Engineer: The target is the acyl-coenzyme A thioesterase THEM4 from an Anaerolineae bacterium: MPDDPNQGCFACGSANPIGLRLCFAYGDGSAEACFIPETVHQGYPGLLHGGLVATLLDEAMAHAVVHSFGPAVTGELHVRLRGRGVLLGQPVVVRGRIVEHRGRYIRAKAELVGSDGALLACGEGKFMRVELGAEKPEAQNEGPAFSGAAAGRSG

The starting minibinder is: SEELVGKLKRLISFYERLVRIMEREVRNLLASGRYEEARRAFEKYMELLAAQMRLIEETLRKILQ

Co-folded model of the target and the binder:
């Protein structure tokens, strides 16, 4: 467990003053977190911003992947929003799970579930394992790269 | 009604899910000696559980009307 070099991460960093501060519990190939959307997270009035829905799904998949396979970056992220949106003020749970892996590639799925059990959104992602010493462009200095937030986005 | 009772059951099941998530997170933090983080996590979960309990209470009131 690192001393949390990800303290500033928008999604899971505990020290980010505008972050979501997600805390993940891990299962076998899975990760889940609870969250209450608040006014500061809204898109349309009363609804969680759709980009933050995507952030929740991506982070849950990334946590499941990184917990099982070590550092990895997001290669693809596909999100489907179900229904009329995610209401502010009610708890939600996001869960990510690994569905398959092949070499450096890992596929994961995630679901966002509302307080009454309804599926609010789902996602799928493709992740690539990375070597810690190569995760940052340290072209100027060849020192070991810091392993910060390993999960990310890419095409 | 049957719809409200079904909703109540789902709300209670979700409450149980929140509790299980809390238990895993807080237990892991305590096992790692991260006591201040465990306290903050517990406080966050108390807020989550309170919000869910209010939804349960609202639904129960509608059933009992």
């Amino acid at each position: 467990m690192p001393d949390d070099p990800n303290q500033g991460c928008f999604a899971c960093g505990s020290a980010n003053p505008i972050g979501l501060r997600l805390c993940f519990a891990y299962g076998d190939g899975s990760a889940e977190a609870c969250f209450i959307p608040e006014t500061v997270h809204q898109g349309y009035p009363g609804l969680l911003h759709g980009g933050l829905v995507a952030t929740l799904l991506d982070e849950a998949m990334a946590h499941a992947v990184v917990h099982s396979f070590g550092p990895a970056v997001t290669g693809e992220l596909h999100v489907r929003l179900r229904g009329r949106g995610v209401l502010l003020g009610q708890p939600v749970v996001v869960r990510g799970r690994i569905v398959e892996h092949r070499g450096r590639y890992i596929r994961a799925k995630a679901e966002l579930v509302g307080s009454d059990g309804a599926l609010l959104a789902c996602g799928e992602g493709k992740f690539m394992r990375v070597e810690l010493g190569a995760e940052k462009p340290e072209a100027q200095n060849e020192g070991p790269a810091f392993s910060g937030a390993a999960a990310g986005r890419s095409g | 009604s049957e719809e409200l009772v079904g909703k109540l059951k789902r709300l209670i099941s979700f409450y149980e899910r929140l509790v299980r998530i809390m238990e895993r997170e807080v237990r892991n933090l305590l096992a790692s000696g991260r006591y201040e983080e465990a306290r903050r996590a517990f406080e966050k979960y108390m807020e989550l559980l309170a919000a869910q309990m209010r939804l349960i209470e609202e639904t129960l009131r509608k059933i009992l009307q």

Analyst: All structures and binding effects discussed here are computed predictions, not measurements.

Engineer: What does Arg17 to Glu do in the binder's first helix?

Analyst: Predicted binding is about the same, so the parent stays. Arg17 forms a salt bridge with target Glu32 but sits near the positive target Arg95. Glutamate reverses that arrangement, while binder Arg20 picks up Glu32. With opposite charges nearby, the trade probably evens out.

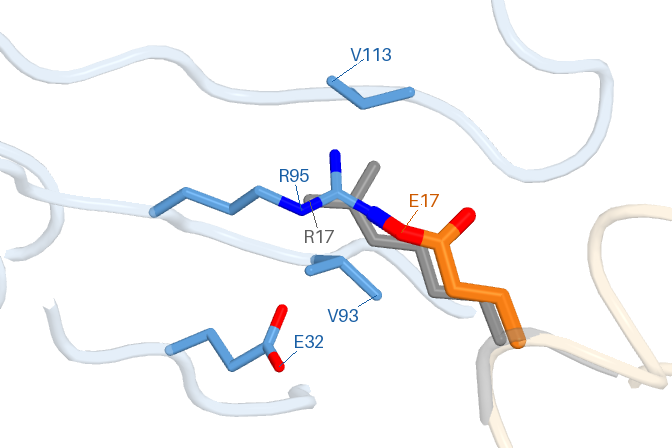
Binder Arg17 to Glu, with the old side chain gray, the new one orange, and target residues including Glu32 and Arg95 blue. The close-ups each come from a single predicted structure, whose polar contacts are dashed; the text follows the consensus of the predictions, so the two can differ.

Engineer: How about Phe14 to Tyr and Arg17 to Lys, with Arg34 to Leu in the binder's loop?

Analyst: That design is far less likely to bind, by the model. The parent's Phe14 lies across target Pro91, Val92, Val93, Val113, Gly114 and Ser115. An added hydroxyl may suit this largely nonpolar patch poorly, but the variant has no reliable placement, and no mutation is isolated.

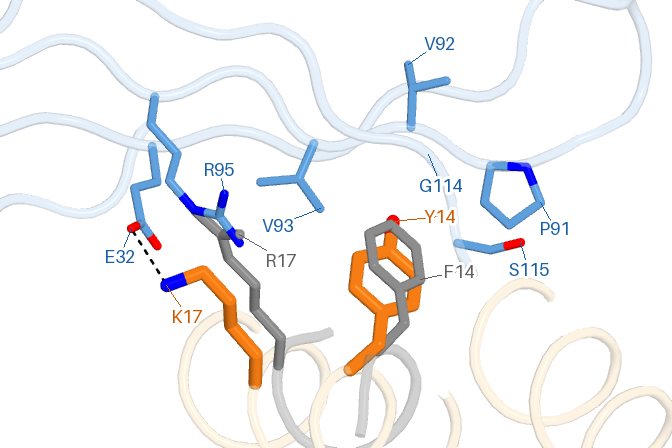
Binder Phe14 to Tyr and Arg17 to Lys, near target Glu32, Pro91 and Val93.

Engineer: And Gln52 to Glu, Leu55 to Lys and Lys62 to Arg in the second helix?

Analyst: Together they are predicted to diminish binding. In the parent, Gln52 hydrogen-bonds to the backbone of target Ser115, Leu55 rests against target Gln90, and Lys62 has no consistent partner. Glutamate cannot donate a hydrogen bond as glutamine can, which may matter, though the new contacts are uncertain.

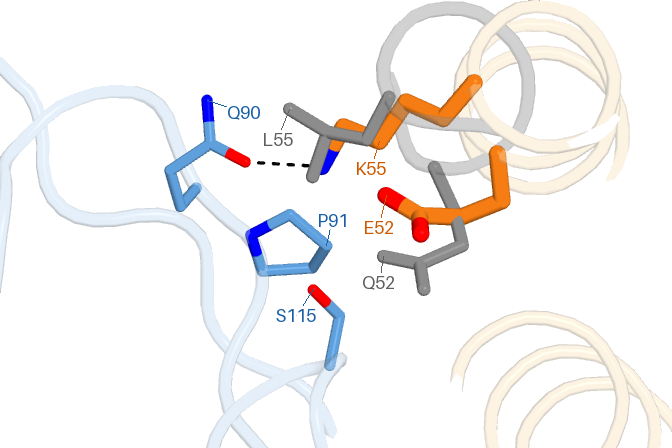
Binder Gln52 to Glu and Leu55 to Lys, beside target Gln90, Pro91 and Ser115.

Engineer: What about Phe14 to Arg, Ile21 to Met and Tyr45 to Arg?

Analyst: By the model, binding becomes much less likely. The parent's Ile21 and Tyr45 both touch target Cys34 on a strand. Replacing two aromatic rings with charged groups plausibly spoils the packing there and around target Val93, but no dependable arrangement emerges to show it.

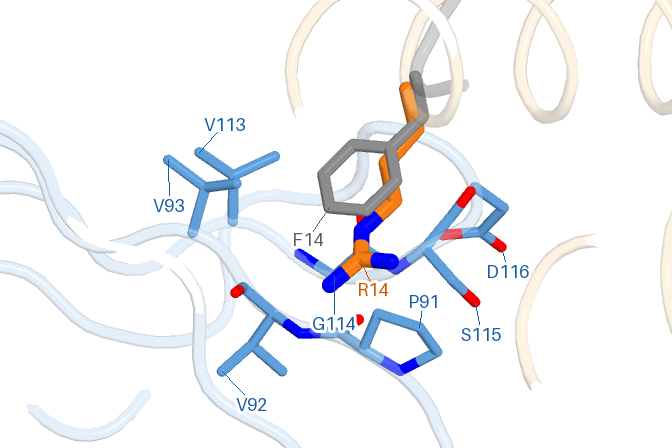
Binder Phe14 to Arg, overlaid on the parent's pose, with target Pro91, Val93 and Val113.

Engineer: Suppose the binder takes Arg10 to Lys, Phe14 to Trp and Ile21 to Val?

Analyst: These are predicted to diminish binding sharply. The parent's Arg10 hydrogen-bonds to the backbone of target Asp116. Lysine and valine shorten their side chains, while tryptophan may be too bulky for the phenylalanine's site. With the binder's position unresolved, any of them could contribute.

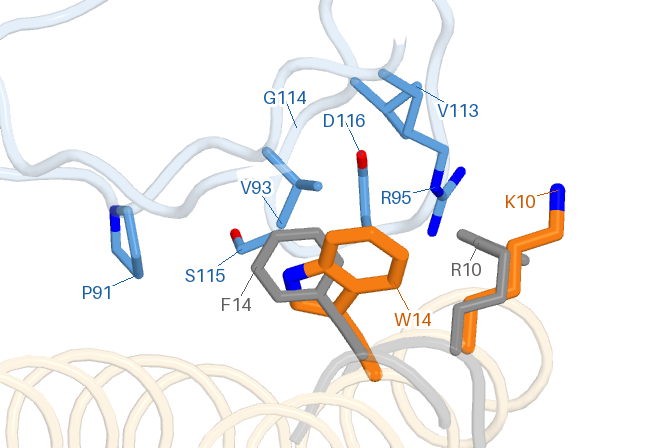
Binder Phe14 to Trp and Arg10 to Lys, near target Val93, Val113 and Asp116.

Engineer: What happens with Leu18 to Asp and Ala51 to Gln, one on each helix?

Analyst: The model makes this design far less likely to bind. In the parent, Leu18 meets target Cys34 and Ala51 meets target Pro91. Burying a charge or crowding the proline could each be costly, although the variant cannot be placed with confidence.

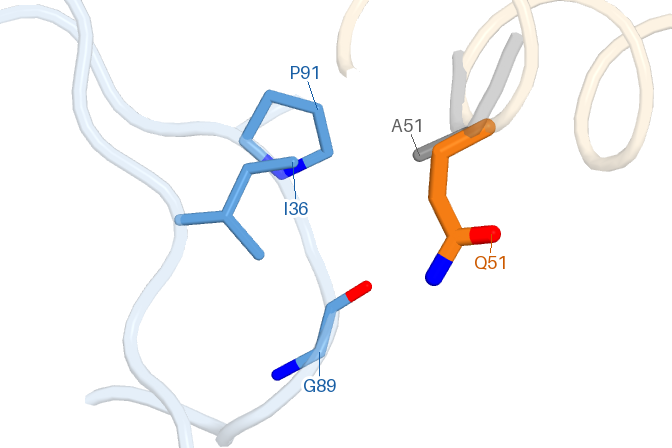
Binder Ala51 to Gln, superimposed on the parent's pose, with target Ile36, Gly89 and Pro91.

Engineer: And Arg34 to Met alone, in the binder's loop?

Analyst: It leaves predicted binding essentially unchanged, and the starting design remains the parent. Arginine grazes target Met1, whereas methionine settles against it. That contact at the chain's end seems to add little.

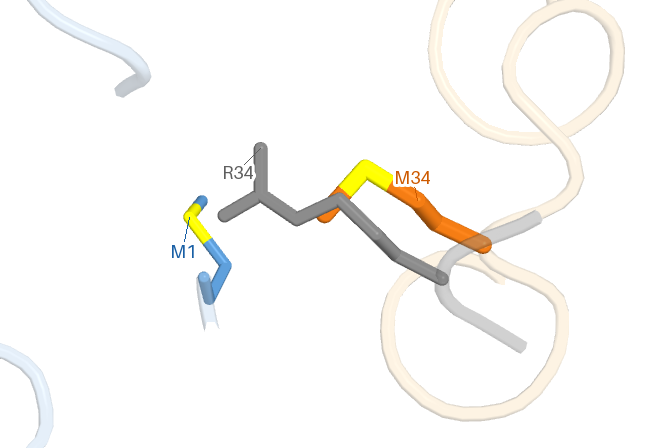
Binder Arg34 to Met, beside target Met1.

Engineer: What comes of Lys44 to Gln and Leu48 to His in the second helix?

Analyst: The pair is predicted to boost binding, and this design becomes the parent. Gln44 keeps the hydrogen bond to the backbone of target Arg21. His48 retains target Cys34 and Ile36 but gives up Phe35 and Pro91. Meanwhile, binder Tyr45 gains hydrogen bonds to the backbones of target Cys23 and Cys34. Those may explain the gain, though neither mutation can be credited alone.

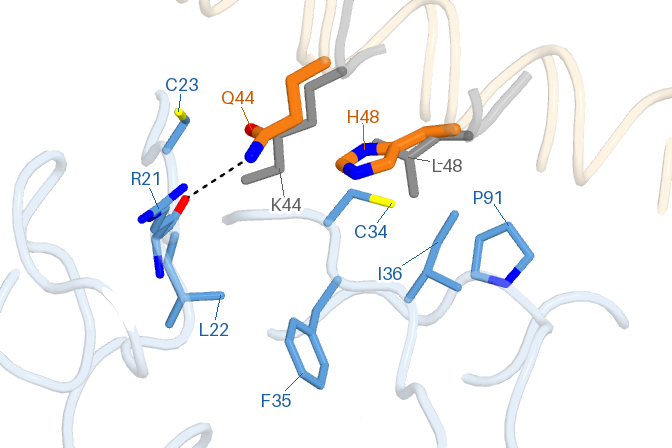
Binder Lys44 to Gln and Leu48 to His, with target Arg21, Cys23, Cys34 and Ile36.

Engineer: How do Leu11 to Gln, Ser13 to Ala and Ala31 to Gly fare in the first helix?

Analyst: This design is more likely to bind, by the model, so all three carry forward. Leu11 touches target Ser115 and Asp116, while Gln11 touches only Asp116. A polar side chain may suit that polar loop better. The other two positions make no steady contact but could act through the helix itself.

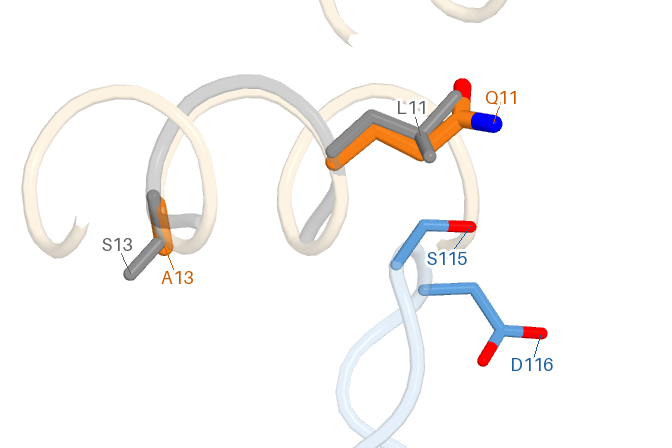
Binder Leu11 to Gln and Ser13 to Ala, with target Ser115 and Asp116.

Engineer: What about binder Arg24 to His?

Analyst: That mutation is predicted to diminish binding. Histidine keeps the contact with target Ala25 and the hydrogen bond to target Tyr26's backbone, but loses the salt bridge to target Glu32. Arginine's reach and charge probably matter here. Binder Gln52 also loses its packing against target Ser115.

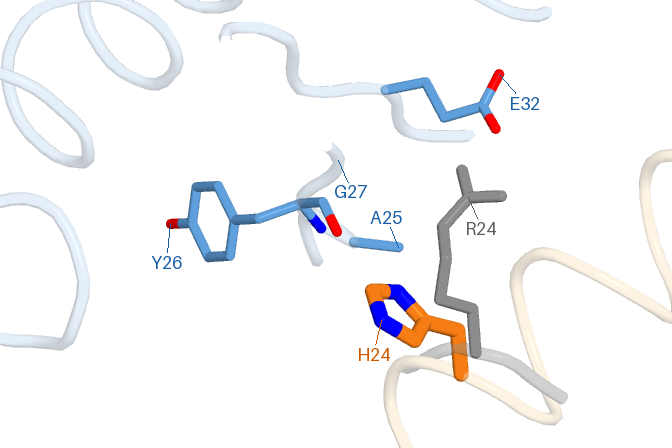
Binder Arg24 to His, near target Ala25, Tyr26 and Glu32.

Engineer: And Gln11 to Tyr with Arg34 to Phe?

Analyst: Binding is far less likely, by the model. Tyr11 adds target Ser115 to the Asp116 contact, binder His48 regains target Phe35, and binder position 34 has no steady partner either way. These contacts don't explain the drop.

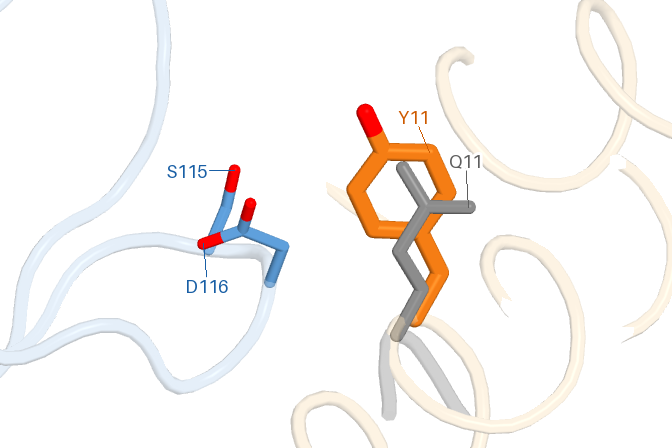
Binder Gln11 to Tyr, beside target Ser115 and Asp116.

Engineer: What does Glu25 to Lys do in the first helix?

Analyst: It is predicted to boost binding greatly, giving a new parent. Glutamate lies against target Phe24 and Ala25. Lysine keeps both, adds target Cys23 and hydrogen-bonds to Phe24's backbone, while binder Tyr45 also packs against Cys23. The benefit may come less from that bond than from removing a negative charge beside backbone oxygens.

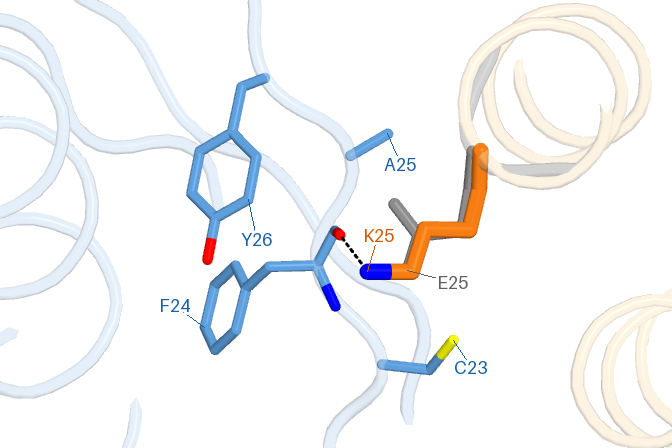
Binder Glu25 to Lys, with target Cys23, Phe24 and Ala25.

Engineer: How about binder Arg10 to Tyr?

Analyst: The design is about as likely to bind, by the model, so Arg10 stays. Tyrosine replaces the backbone hydrogen bond to target Asp116 with packing, and binder Lys7 loses touch with that residue. The bond appears replaceable.

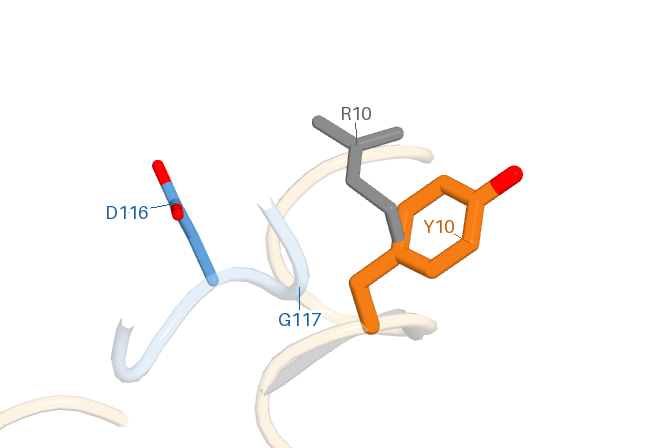
Binder Arg10 to Tyr, near target Asp116 and Gly117.

Engineer: And Lys25 to Val with Leu55 to Ala?

Analyst: Predicted binding holds level, and the parent is kept. Val25 still touches target Cys23, Phe24 and Ala25 without the hydrogen bond, suggesting that lysine itself is not essential. Ala55 lets go of target Gln90. Binder Ala41 replaces Tyr45 in packing against target Cys23, and binder Gln52 reaches target Pro91, which may compensate.

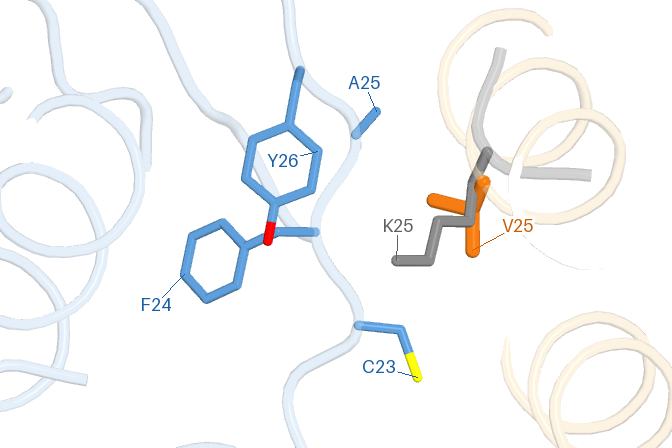
Binder Lys25 to Val, beside target Cys23, Phe24 and Ala25.

Engineer: What follows from Arg10 to Leu, Gln11 to Tyr and Leu55 to Ser?

Analyst: They are predicted to diminish binding severely. Leu10 touches target Asp116 without the hydrogen bond, binder Lys7 loses that residue, and Ser55 only brushes target Gln90. Tyr11 again lies against target Ser115 and Asp116. Its presence in two steep drops makes it a suspect, though it never appears alone.

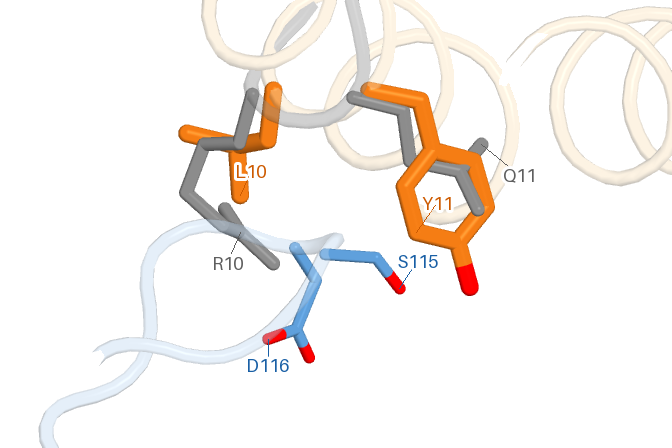
Binder Arg10 to Leu and Gln11 to Tyr, with target Ser115 and Asp116.

Engineer: What about Arg17 to Lys, Ile21 to Gln and Gln44 to Met?

Analyst: By the model, that design is much less likely to bind. Lys17 keeps the salt bridge to target Glu32, but Gln21 leaves target Glu32 and Val93 to bond with the backbones of Cys23 and Cys34. Met44 exchanges its bond to target Arg21 for contact with Ile36. The binder shifts, and its Lys25 loses target Phe24, so the new bonds seem to come at the expense of the overall fit.

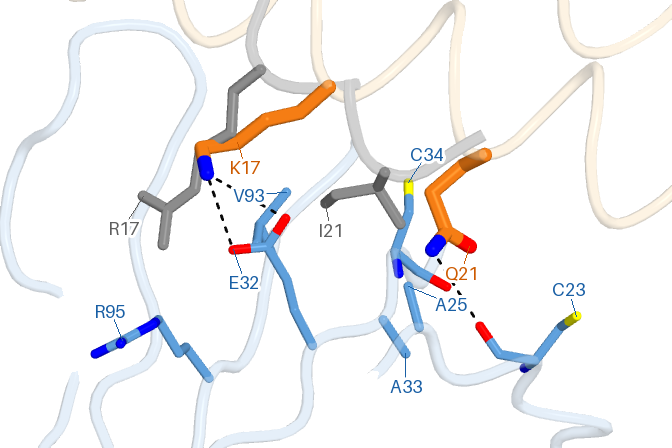
Binder Arg17 to Lys and Ile21 to Gln, near target Cys23, Glu32, Cys34 and Val93.

Engineer: Which design comes out best overall?

Analyst: The one combining Leu11 to Gln, Ser13 to Ala, Glu25 to Lys, Ala31 to Gly, Lys44 to Gln and Leu48 to His. By the model, it is far more likely to bind than the start, with a confidently predicted interface: SEELVGKLKRQIAFYERLVRIMERKVRNLLGSGRYEEARRAFEQYMEHLAAQMRLIEETLRKILQ

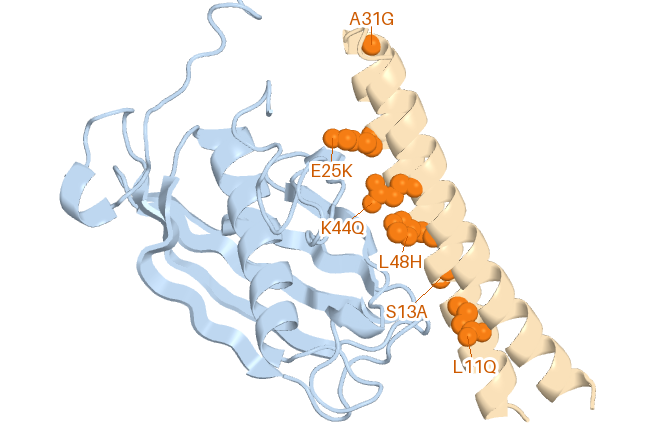
The final complex, with the target pale blue, the binder pale orange and side chains that differ from the start as orange spheres.

Engineer: So what does this target want from a binder?

Analyst: The predictions favor a nonpolar center against the target's strands, with binder Phe14, Leu18 and Ile21, although these change only alongside other mutations. Around it, they favor Gln44, Tyr45 and Gln52 bonding to the target's backbone, His48 against target Cys34 and Ile36, and Arg24 pairing with target Glu32. Binder position 25 suits lysine, or apparently valine, and position 11 suits glutamine, while positions 10, 17 and 34 allow some variation. On the binder, the predictions argue against glutamate at 25 and histidine at 24 and, more tentatively, against tyrosine at 11, replacing Phe14, or putting polar side chains at 18 and 21.